Researcher: The binder covers an acidic helical face of an acyl carrier protein from a Deltaproteobacteria bacterium, along with a proline-rich loop and neighbouring helices.

The target sequence: MAEDVLEPRLRRIVADLLGVSPEELTPQVSLTDDLAADSLDLIELALAIETHLGIAIPERAVEKIRTYGDLVQAALAHAEPGEAPRQPAPAPVVSSRVVRAGGDPALPLVQRSGTLTPYVVQNITDDALWAGRGASLEVTVQATANEAAVALVMDQFAWLGERGVKVSIRRDADSPPPSPPA

The starting 65-residue minibinder: GFPYMPPLYMENEKGDEASLRVNKDGTLEFSLYKDGKLRVFILPLTDKDTNLPEKRYRIAEKALQ

Folding the sequences together gives this model.
Amino acid sequence: MAEDVLEPRLRRIVADLLGVSPEELTPQVSLTDDLAADSLDLIELALAIETHLGIAIPERAVEKIRTYGDLVQAALAHAEPGEAPRQPAPAPVVSSRVVRAGGDPALPLVQRSGTLTPYVVQNITDDALWAGRGASLEVTVQATANEAAVALVMDQFAWLGERGVKVSIRRDADSPPPSPPA
Amino acid sequence: GFPYMPPLYMENEKGDEASLRVNKDGTLEFSLYKDGKLRVFILPLTDKDTNLPEKRYRIAEKALQ
């Protein structure tokens, strides 16, 4: 999509969401510093752009947007057919095992399984935090999950390392490697 | 520092889910489950984020309508 078609649509979305007049949206205007956008506003803008224009700005690219011009360029970079840099994977099925510090790995404190939704993420996180510092959390992702799904799982739980939880993520191996033929 | 706080959580009758939390490392995490897919935005908090508790419902409510 050419800039002369995309930019007027972006301008309307941004002006409406931030409550500013379209004339305030020069390329150099800072969304955060000049227009007082906060982190929630930037997420809301990304979602609105996807909803109204069909343009999926990757979640990690949203972090780098500072000015209205940055937003226009990010939208242009992801408006064209081709590989979006990151598309959400279907939410994978996961299972979790939590073992207290010094606990027997054969006797986990808690096990769960389910589709990786915010609810399941919350429950697994709560399990790990209840087990406390020094606990281990092992999350096993369904064997059919692609790399994007595994990365998504890692993004949910790796931060627990800052709370003293040993996090490991692995893909479920439905079968051992085949034995070599005799 | 703050202890772990439960995230703000919303869901609708279609099974869509959203959550918002502030992580201990100073990041904002917004998670959206819709159409079988999970999206997660992770942004550093800024000076402009001073009223996050009062704003936490806005995005989740819109995403679930």
């Amino acid at each position: 999509m050419a800039e002369d078609v995309l930019e007027p649509r972006l301008r309307r979305i941004v002006a409406d969401l931030l409550g500013v007049s379209p004339e305030e949206l020069t390329p150099q205007v800072s969304l955060t510093d000049d227009l007082a956008a906060d982190s929630l506003d930037l997420i809301e803008l990304a979602l609105a752009i996807e909803t109204h224009l069909g343009i999926a700005i990757p979640e990690r690219a949203v972090e780098k947007i500072r000015t209205y011009g940055d937003l226009v360029q990010a939208a242009l970079a992801h408006a064209e057919p081709g590989e979006a840099p990151r598309q959400p994977a279907p939410a994978p099925v996961v299972s979790s095992r939590v073992v207290r510090a010094g606990g027997d790995p054969a006797l986990p404190l808690v096990q769960r399984s389910g589709t990786l939704t915010p609810y399941v993420v919350q429950n697994i996180t709560d399990d790990a935090l209840w087990a406390g510092r020094g606990a281990s959390l092992e999350v096993t992702v369904q064997a059919t999950a692609n790399e994007a799904a595994v990365a998504l799982v890692m993004d949910q739980f790796a931060w627990l390392g800052e709370r003293g939880v040993k996090v490991s993520i692995r893909r479920d191996a439905d079968s051992p490697p085949p034995s070599p033929p005799a | 520092g703050f202890p772990y706080m439960p995230p703000l959580y919303m869901e609708n009758e279609k099974g869509d889910e959203a959550s918002l939390r502030v992580n201990k490392d100073g990041t904002l995490e917004f998670s959206l489950y819709k159409d079988g897919k999970l999206r997660v935005f992770i942004l550093p908090l800024t000076d402009k984020d001073t009223n996050l508790p009062e704003k936490r419902y806005r995005i989740a409510e819109k995403a679930l309508q």

What are the comparisons based on?

Modeller: Every structure and every shift in binding comes from a computational model judging predicted interfaces, not from measurement.

Researcher: Does changing the binder's lysine 37 to leucine and arginine 39 to glutamate improve on the starting design?

Modeller: No, predicted binding is on a par, so neither is kept. Leu37 extends its contact from target Pro88 to Ala89 and Pro90, while Glu39 replaces a salt bridge to target Glu50 with a pairing of like charges. The effects may cancel.

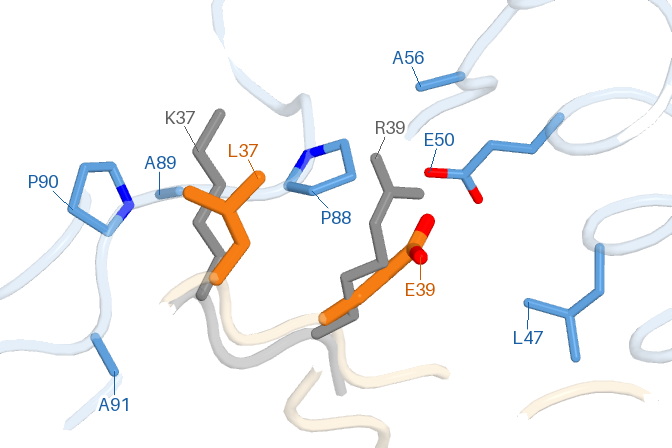
Lysine 37 to leucine and arginine 39 to glutamate, with old side chains gray, new ones orange, and target residues including Glu50 and Pro88 blue. These views use one predicted model apiece and draw its polar contacts as dashes; the discussion ignores those that don't recur across predictions.

Researcher: Does changing serine 31 to leucine, phenylalanine 41 to leucine and leucine 43 to isoleucine reduce binding?

Modeller: No, modelled binding holds, and the starting design stays. Position 31 still meets target Pro118, while the other two remain against target Ile43 and Val62. That nonpolar patch apparently accepts other hydrophobic shapes.

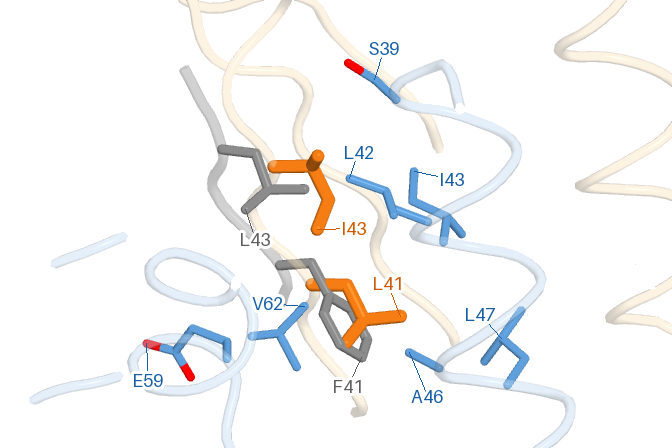
Phenylalanine 41 to leucine and leucine 43 to isoleucine, beside target Ile43, Leu47 and Val62.

Researcher: Say whether tyrosine 4 to glutamate, proline 44 to tyrosine and isoleucine 59 to lysine together hurt or help.

Modeller: They hurt predicted binding severely, and the mutant cannot be placed reliably on the target. Originally, binder Tyr4 touches target Trp159, Pro44 makes a backbone hydrogen bond to target Ser39, and Ile59 rests on target Leu40, Ile43 and Glu44. Burying a charge or losing proline's rigidity could be responsible, but neither is isolated.

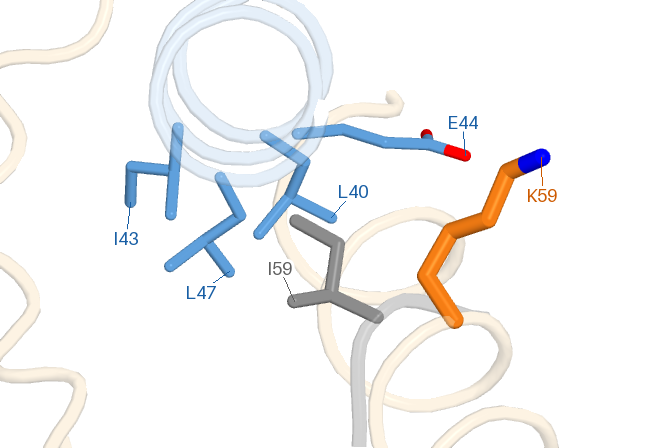
Isoleucine 59 to lysine, overlaid on the earlier design's pose, near target Leu40, Ile43 and Glu44.

Researcher: Claim: the lysine 37 to isoleucine mutant and the starting design bind about equally. True or false?

Modeller: False; the mutant is predicted to bind better and becomes the best design so far. On the binder's fourth strand, both side chains touch target Pro88, and an uncharged one may suit that proline-rich loop better. Nearby, binder Arg39 gains a hydrogen bond to the backbone of target Ile57.

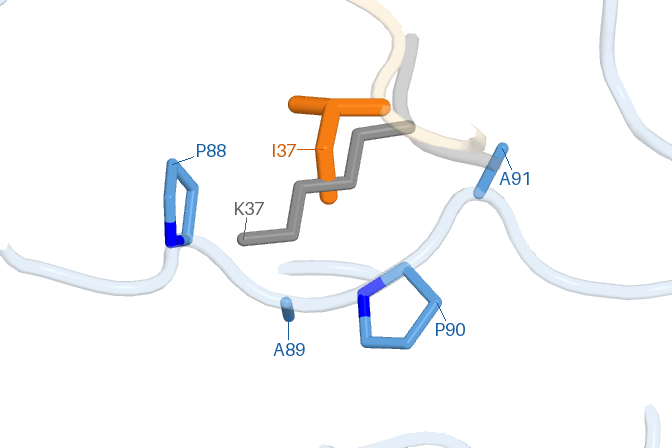
Lysine 37 to isoleucine, beside target Pro88 through Ala91.

Researcher: Does tyrosine 9 to phenylalanine improve on that design?

Modeller: No, computed binding is comparable, so tyrosine stays. Without its hydroxyl, this first-strand ring loses target Pro118 but keeps target Tyr119, which seems sufficient.

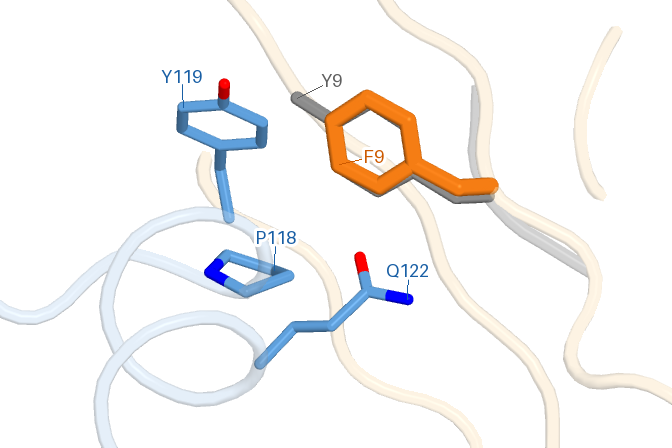
Tyrosine 9 to phenylalanine, near target Pro118, Tyr119 and Gln122.

Researcher: Does lysine 48 to glutamate reduce binding?

Modeller: Yes, it reduces predicted binding. This loop lysine lies against target Thr32, Ala36 and Asp38, whereas glutamate retains only Asp38. Putting a negative charge beside that aspartate is a likely cost.

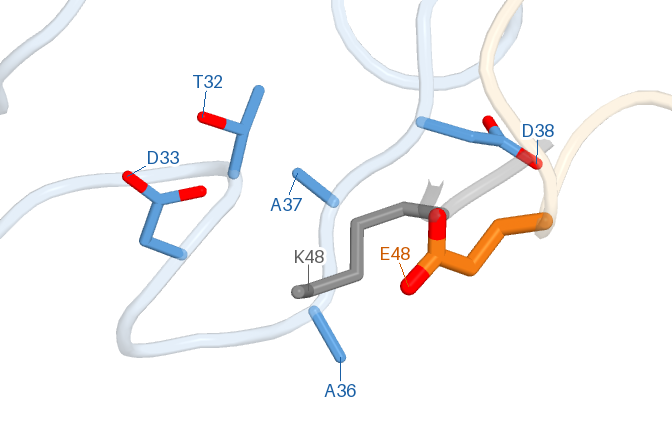
Lysine 48 to glutamate, near target Thr32, Ala36 and Asp38.

Researcher: Say whether isoleucine 42 to lysine hurts or helps.

Modeller: Neither, according to the prediction, so it is not adopted here. On the fourth strand, isoleucine only grazes target Glu63, and lysine merely brushes target Glu63 and Asp155 without forming a salt bridge.

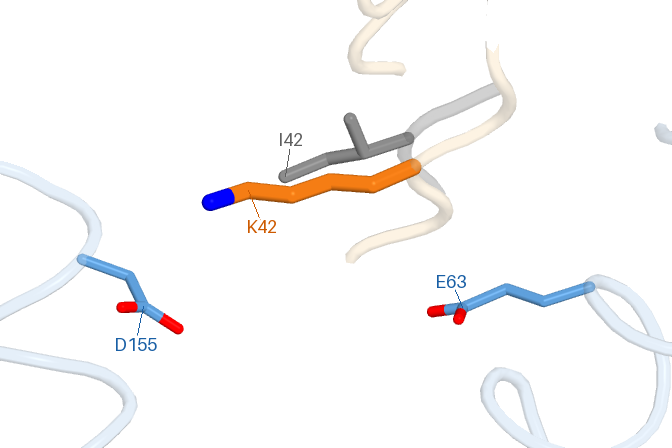
Isoleucine 42 to lysine, with target Glu63 and Asp155.

Researcher: Claim: combining isoleucine 37 to tyrosine, isoleucine 42 to lysine and arginine 56 to phenylalanine leaves binding about equal. True or false?

Modeller: False; modelled binding is better, and all three carry forward. Tyr37 trades target Pro88 for Gln87, Ala89 and Pro90. Lys42 now forms a salt bridge with target Asp155 and a backbone hydrogen bond to target Glu63. On the binder's helix, position 56 hardly reaches target Leu40 before or after. Broader loop coverage and charge pairing plausibly help, but the credit cannot be divided.

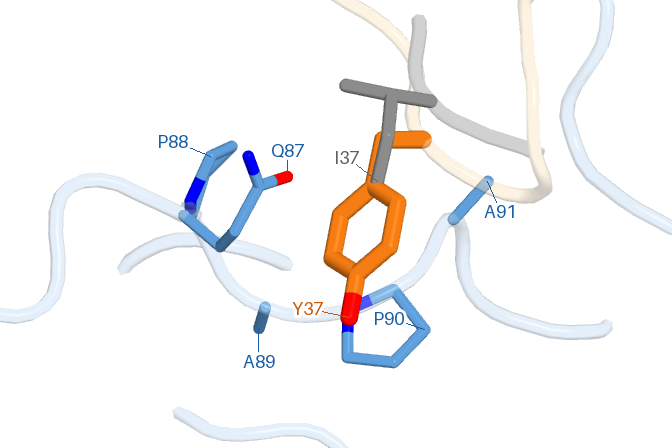
Isoleucine 37 to tyrosine, beside target Gln87 through Ala91.

Researcher: Compared with the best design so far, does tyrosine 33 to leucine with phenylalanine 41 to tyrosine improve binding?

Modeller: No, predicted binding declines. Third-strand Leu33 gives up target Ala91 and Thr115 while picking up Pro118, and fourth-strand Tyr41 loses target Leu47. A hydroxyl may be unwelcome on that hydrophobic patch, though losing the ring at 33 could also matter.

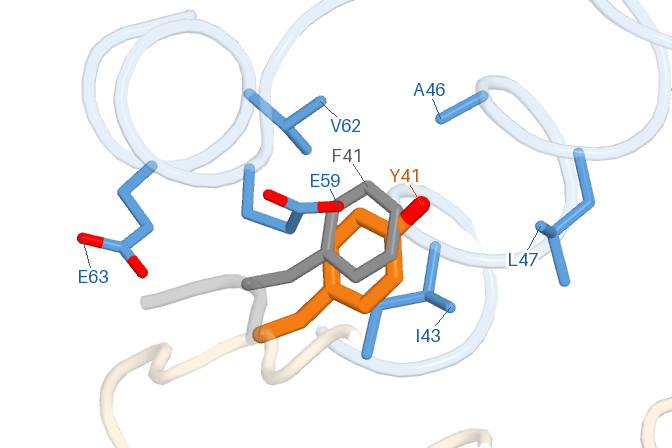
Phenylalanine 41 to tyrosine, near target Ile43, Leu47 and Val62.

Researcher: Does tyrosine 37 to histidine with lysine 55 to serine reduce binding?

Modeller: No, it increases computed binding, and both changes are kept. His37 lies along target Pro88, Ala89 and Pro90, hydrogen bonding to the Pro88 backbone. On the helix, Ser55 exchanges lysine's salt bridges with target Asp38 and Asp41 for a hydrogen bond to Asp38 and contact with target Leu40. Either smaller side chain may fit more snugly.

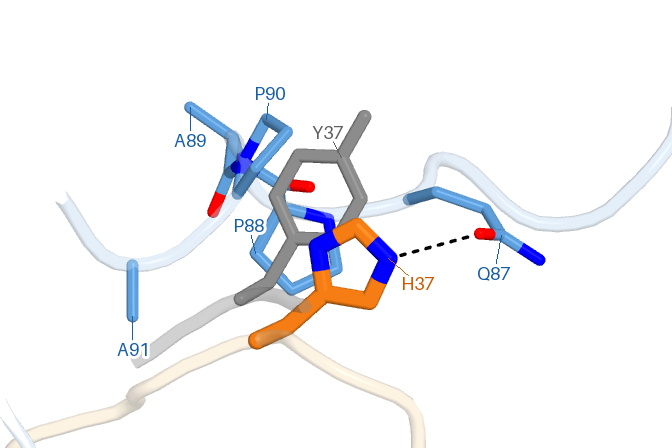
Tyrosine 37 to histidine, beside target Pro88, Ala89 and Pro90.

Researcher: Say whether lysine 24 to isoleucine, leucine 45 to tyrosine and lysine 48 to glutamate hurt or help.

Modeller: Together these loop changes are predicted to hurt. Ile24 gains packing against target Trp159 and Glu162, while Tyr45 finds no lasting contact where leucine skimmed target Ser39. Glu48 keeps lysine's neighbours this time, including target Asp38, so charge repulsion is an explanation that fits both Glu48 mutants.

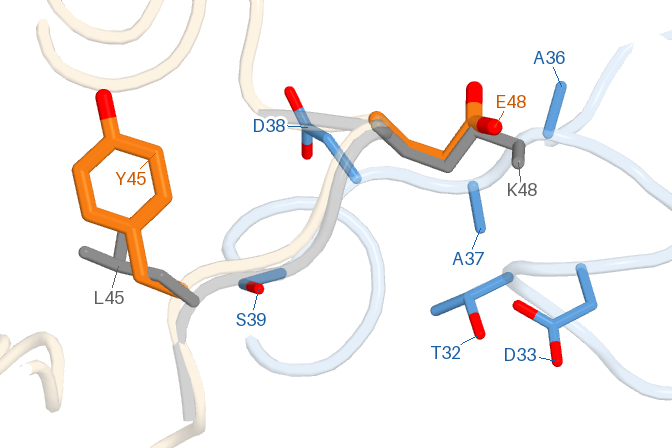
Lysine 48 to glutamate and leucine 45 to tyrosine, near target Thr32, Asp38 and Ser39.

Researcher: Claim: the arginine 39 to lysine mutant and the best design so far bind about equally. True or false?

Modeller: True, about equally in the model, so arginine stays. Lysine keeps the salt bridge to target Glu50 but loses the one to Glu59 and the contact with target Pro88. One charge pair seems enough here.

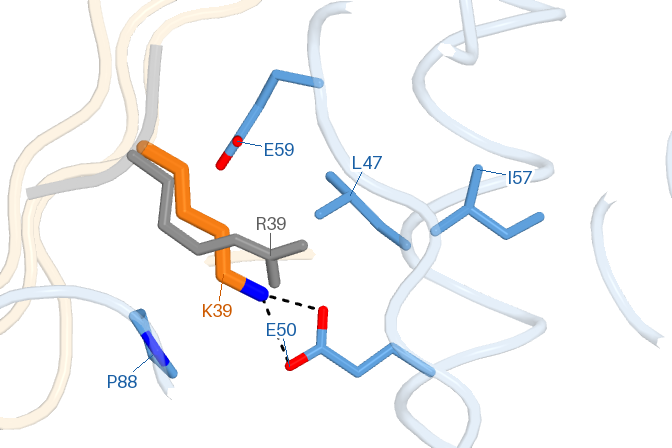
Arginine 39 to lysine, with target Glu50, Glu59 and Pro88.

Researcher: Is binding improved by leucine 20 to glutamate, phenylalanine 41 to tyrosine and leucine 52 to histidine?

Modeller: No, it is expected to decline. The two leucines, on the second strand and the helix, cover target Leu40, which their polar replacements scarcely reach. Tyr41 again loses target Leu47. Poorer hydrophobic packing at either site could explain it.

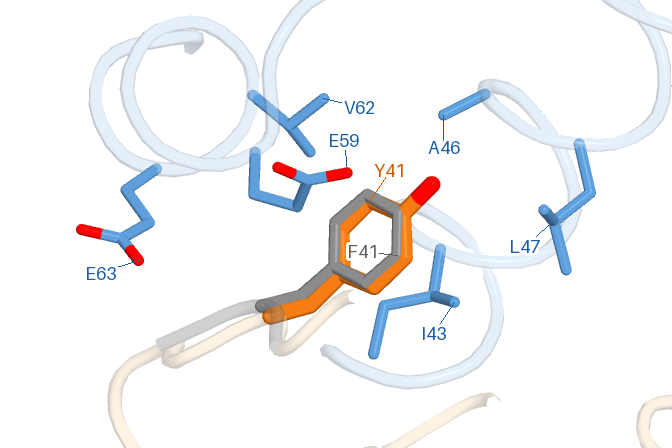
Phenylalanine 41 to tyrosine, with target Ile43, Leu47 and Glu59.

Researcher: Does combining arginine 21 to serine, phenylalanine 41 to tyrosine and serine 55 to tyrosine reduce binding?

Modeller: Yes, predicted binding falls sharply. Second-strand Ser21 loses arginine's hydrogen bond to the backbone of target Gln156, and Tyr41 once more lacks target Leu47. Tyr55 touches target Asp38 and Leu40 but drops serine's hydrogen bond. Losses at three separate sites may add up.

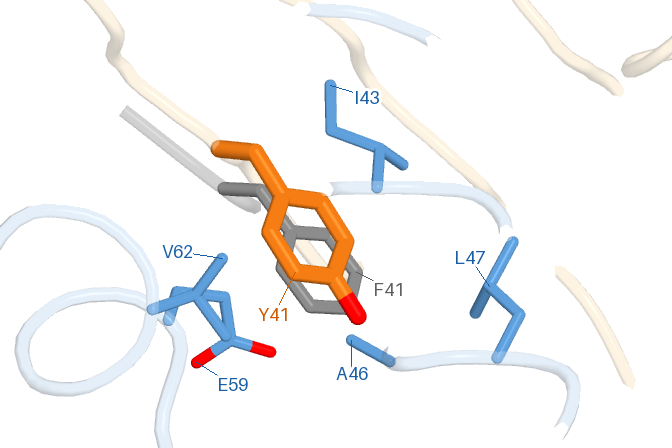
Phenylalanine 41 to tyrosine, beside target Ala46, Leu47 and Val62.

Researcher: Say whether leucine 32 to histidine with arginine 58 to leucine hurts or helps.

Modeller: It hurts modelled binding. Third-strand Leu32 sits against target Leu47, and helix residue Arg58 forms salt bridges with target Asp41 and Glu44. Neither replacement holds a stable contact, so lost packing, lost charge pairing or both may be the cause.

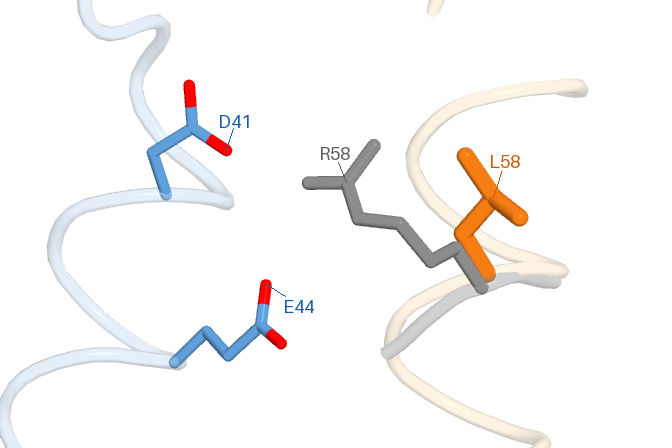
Arginine 58 to leucine, with target Asp41 and Glu44.

Researcher: Claim: phenylalanine 41 to asparagine with isoleucine 59 to tyrosine leaves binding about equal. True or false?

Modeller: False; this mutant is predicted to bind worse. Phenylalanine spans target Ile43, Leu47, Glu59 and Val62, but small, polar asparagine reaches only Ile43. On the helix, Tyr59 keeps target Glu44 and loses target Ile43. Both probably thin the hydrophobic contact.

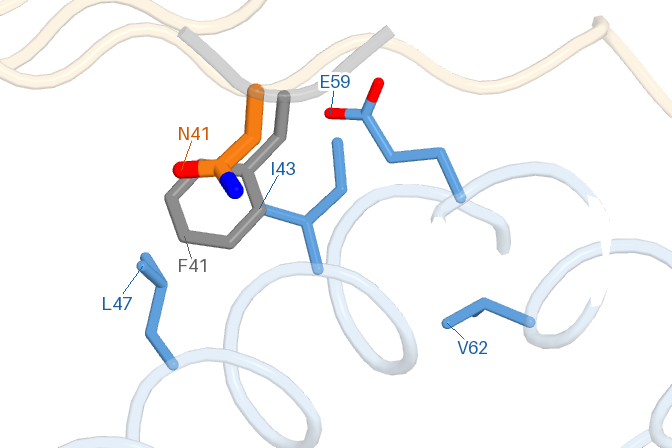
Phenylalanine 41 to asparagine, near target Ile43, Leu47, Glu59 and Val62.

Researcher: Which design comes out best overall?

Modeller: The one carrying lysine 37 to histidine, isoleucine 42 to lysine, lysine 55 to serine and arginine 56 to phenylalanine. It is predicted to bind far better than the start, with a confidently modelled interface.

Its sequence: GFPYMPPLYMENEKGDEASLRVNKDGTLEFSLYKDGHLRVFKLPLTDKDTNLPESFYRIAEKALQ

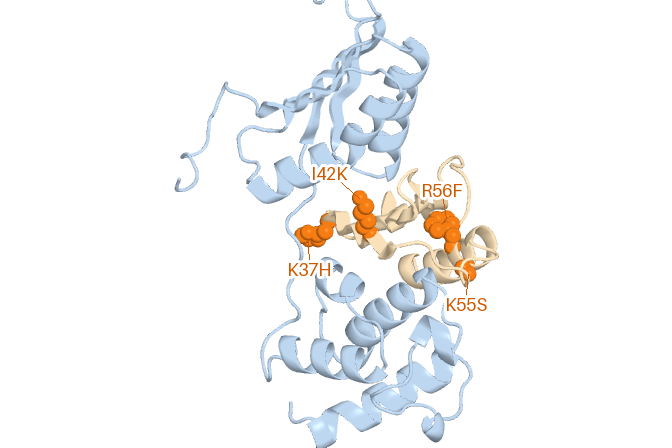
The whole final complex, with the target pale blue, the binder pale orange and side chains that differ from the start as orange spheres.

Researcher: What does this target want from a binder?

Modeller: The predictions favor hydrophobic cover over target Leu40, Ile43, Leu47 and Val62, supplied by binder Leu20, Phe30, Leu32, Phe41, Leu43, Leu52 and Ile59. Around it, they favor positive side chains facing the target's acids, at binder positions 39, 48 and 58, and perhaps 42. Against the proline-rich loop they favor an uncharged residue at 37, with the best combination pairing histidine there with a small hydrogen-bonding serine at 55.

They argue against glutamate at binder position 48, against stripping the salt bridges from 58, and against polar groups in the hydrophobic cover, even tyrosine at 41. Those last two warnings rest on mutants with several changes, so each residue's share remains an inference.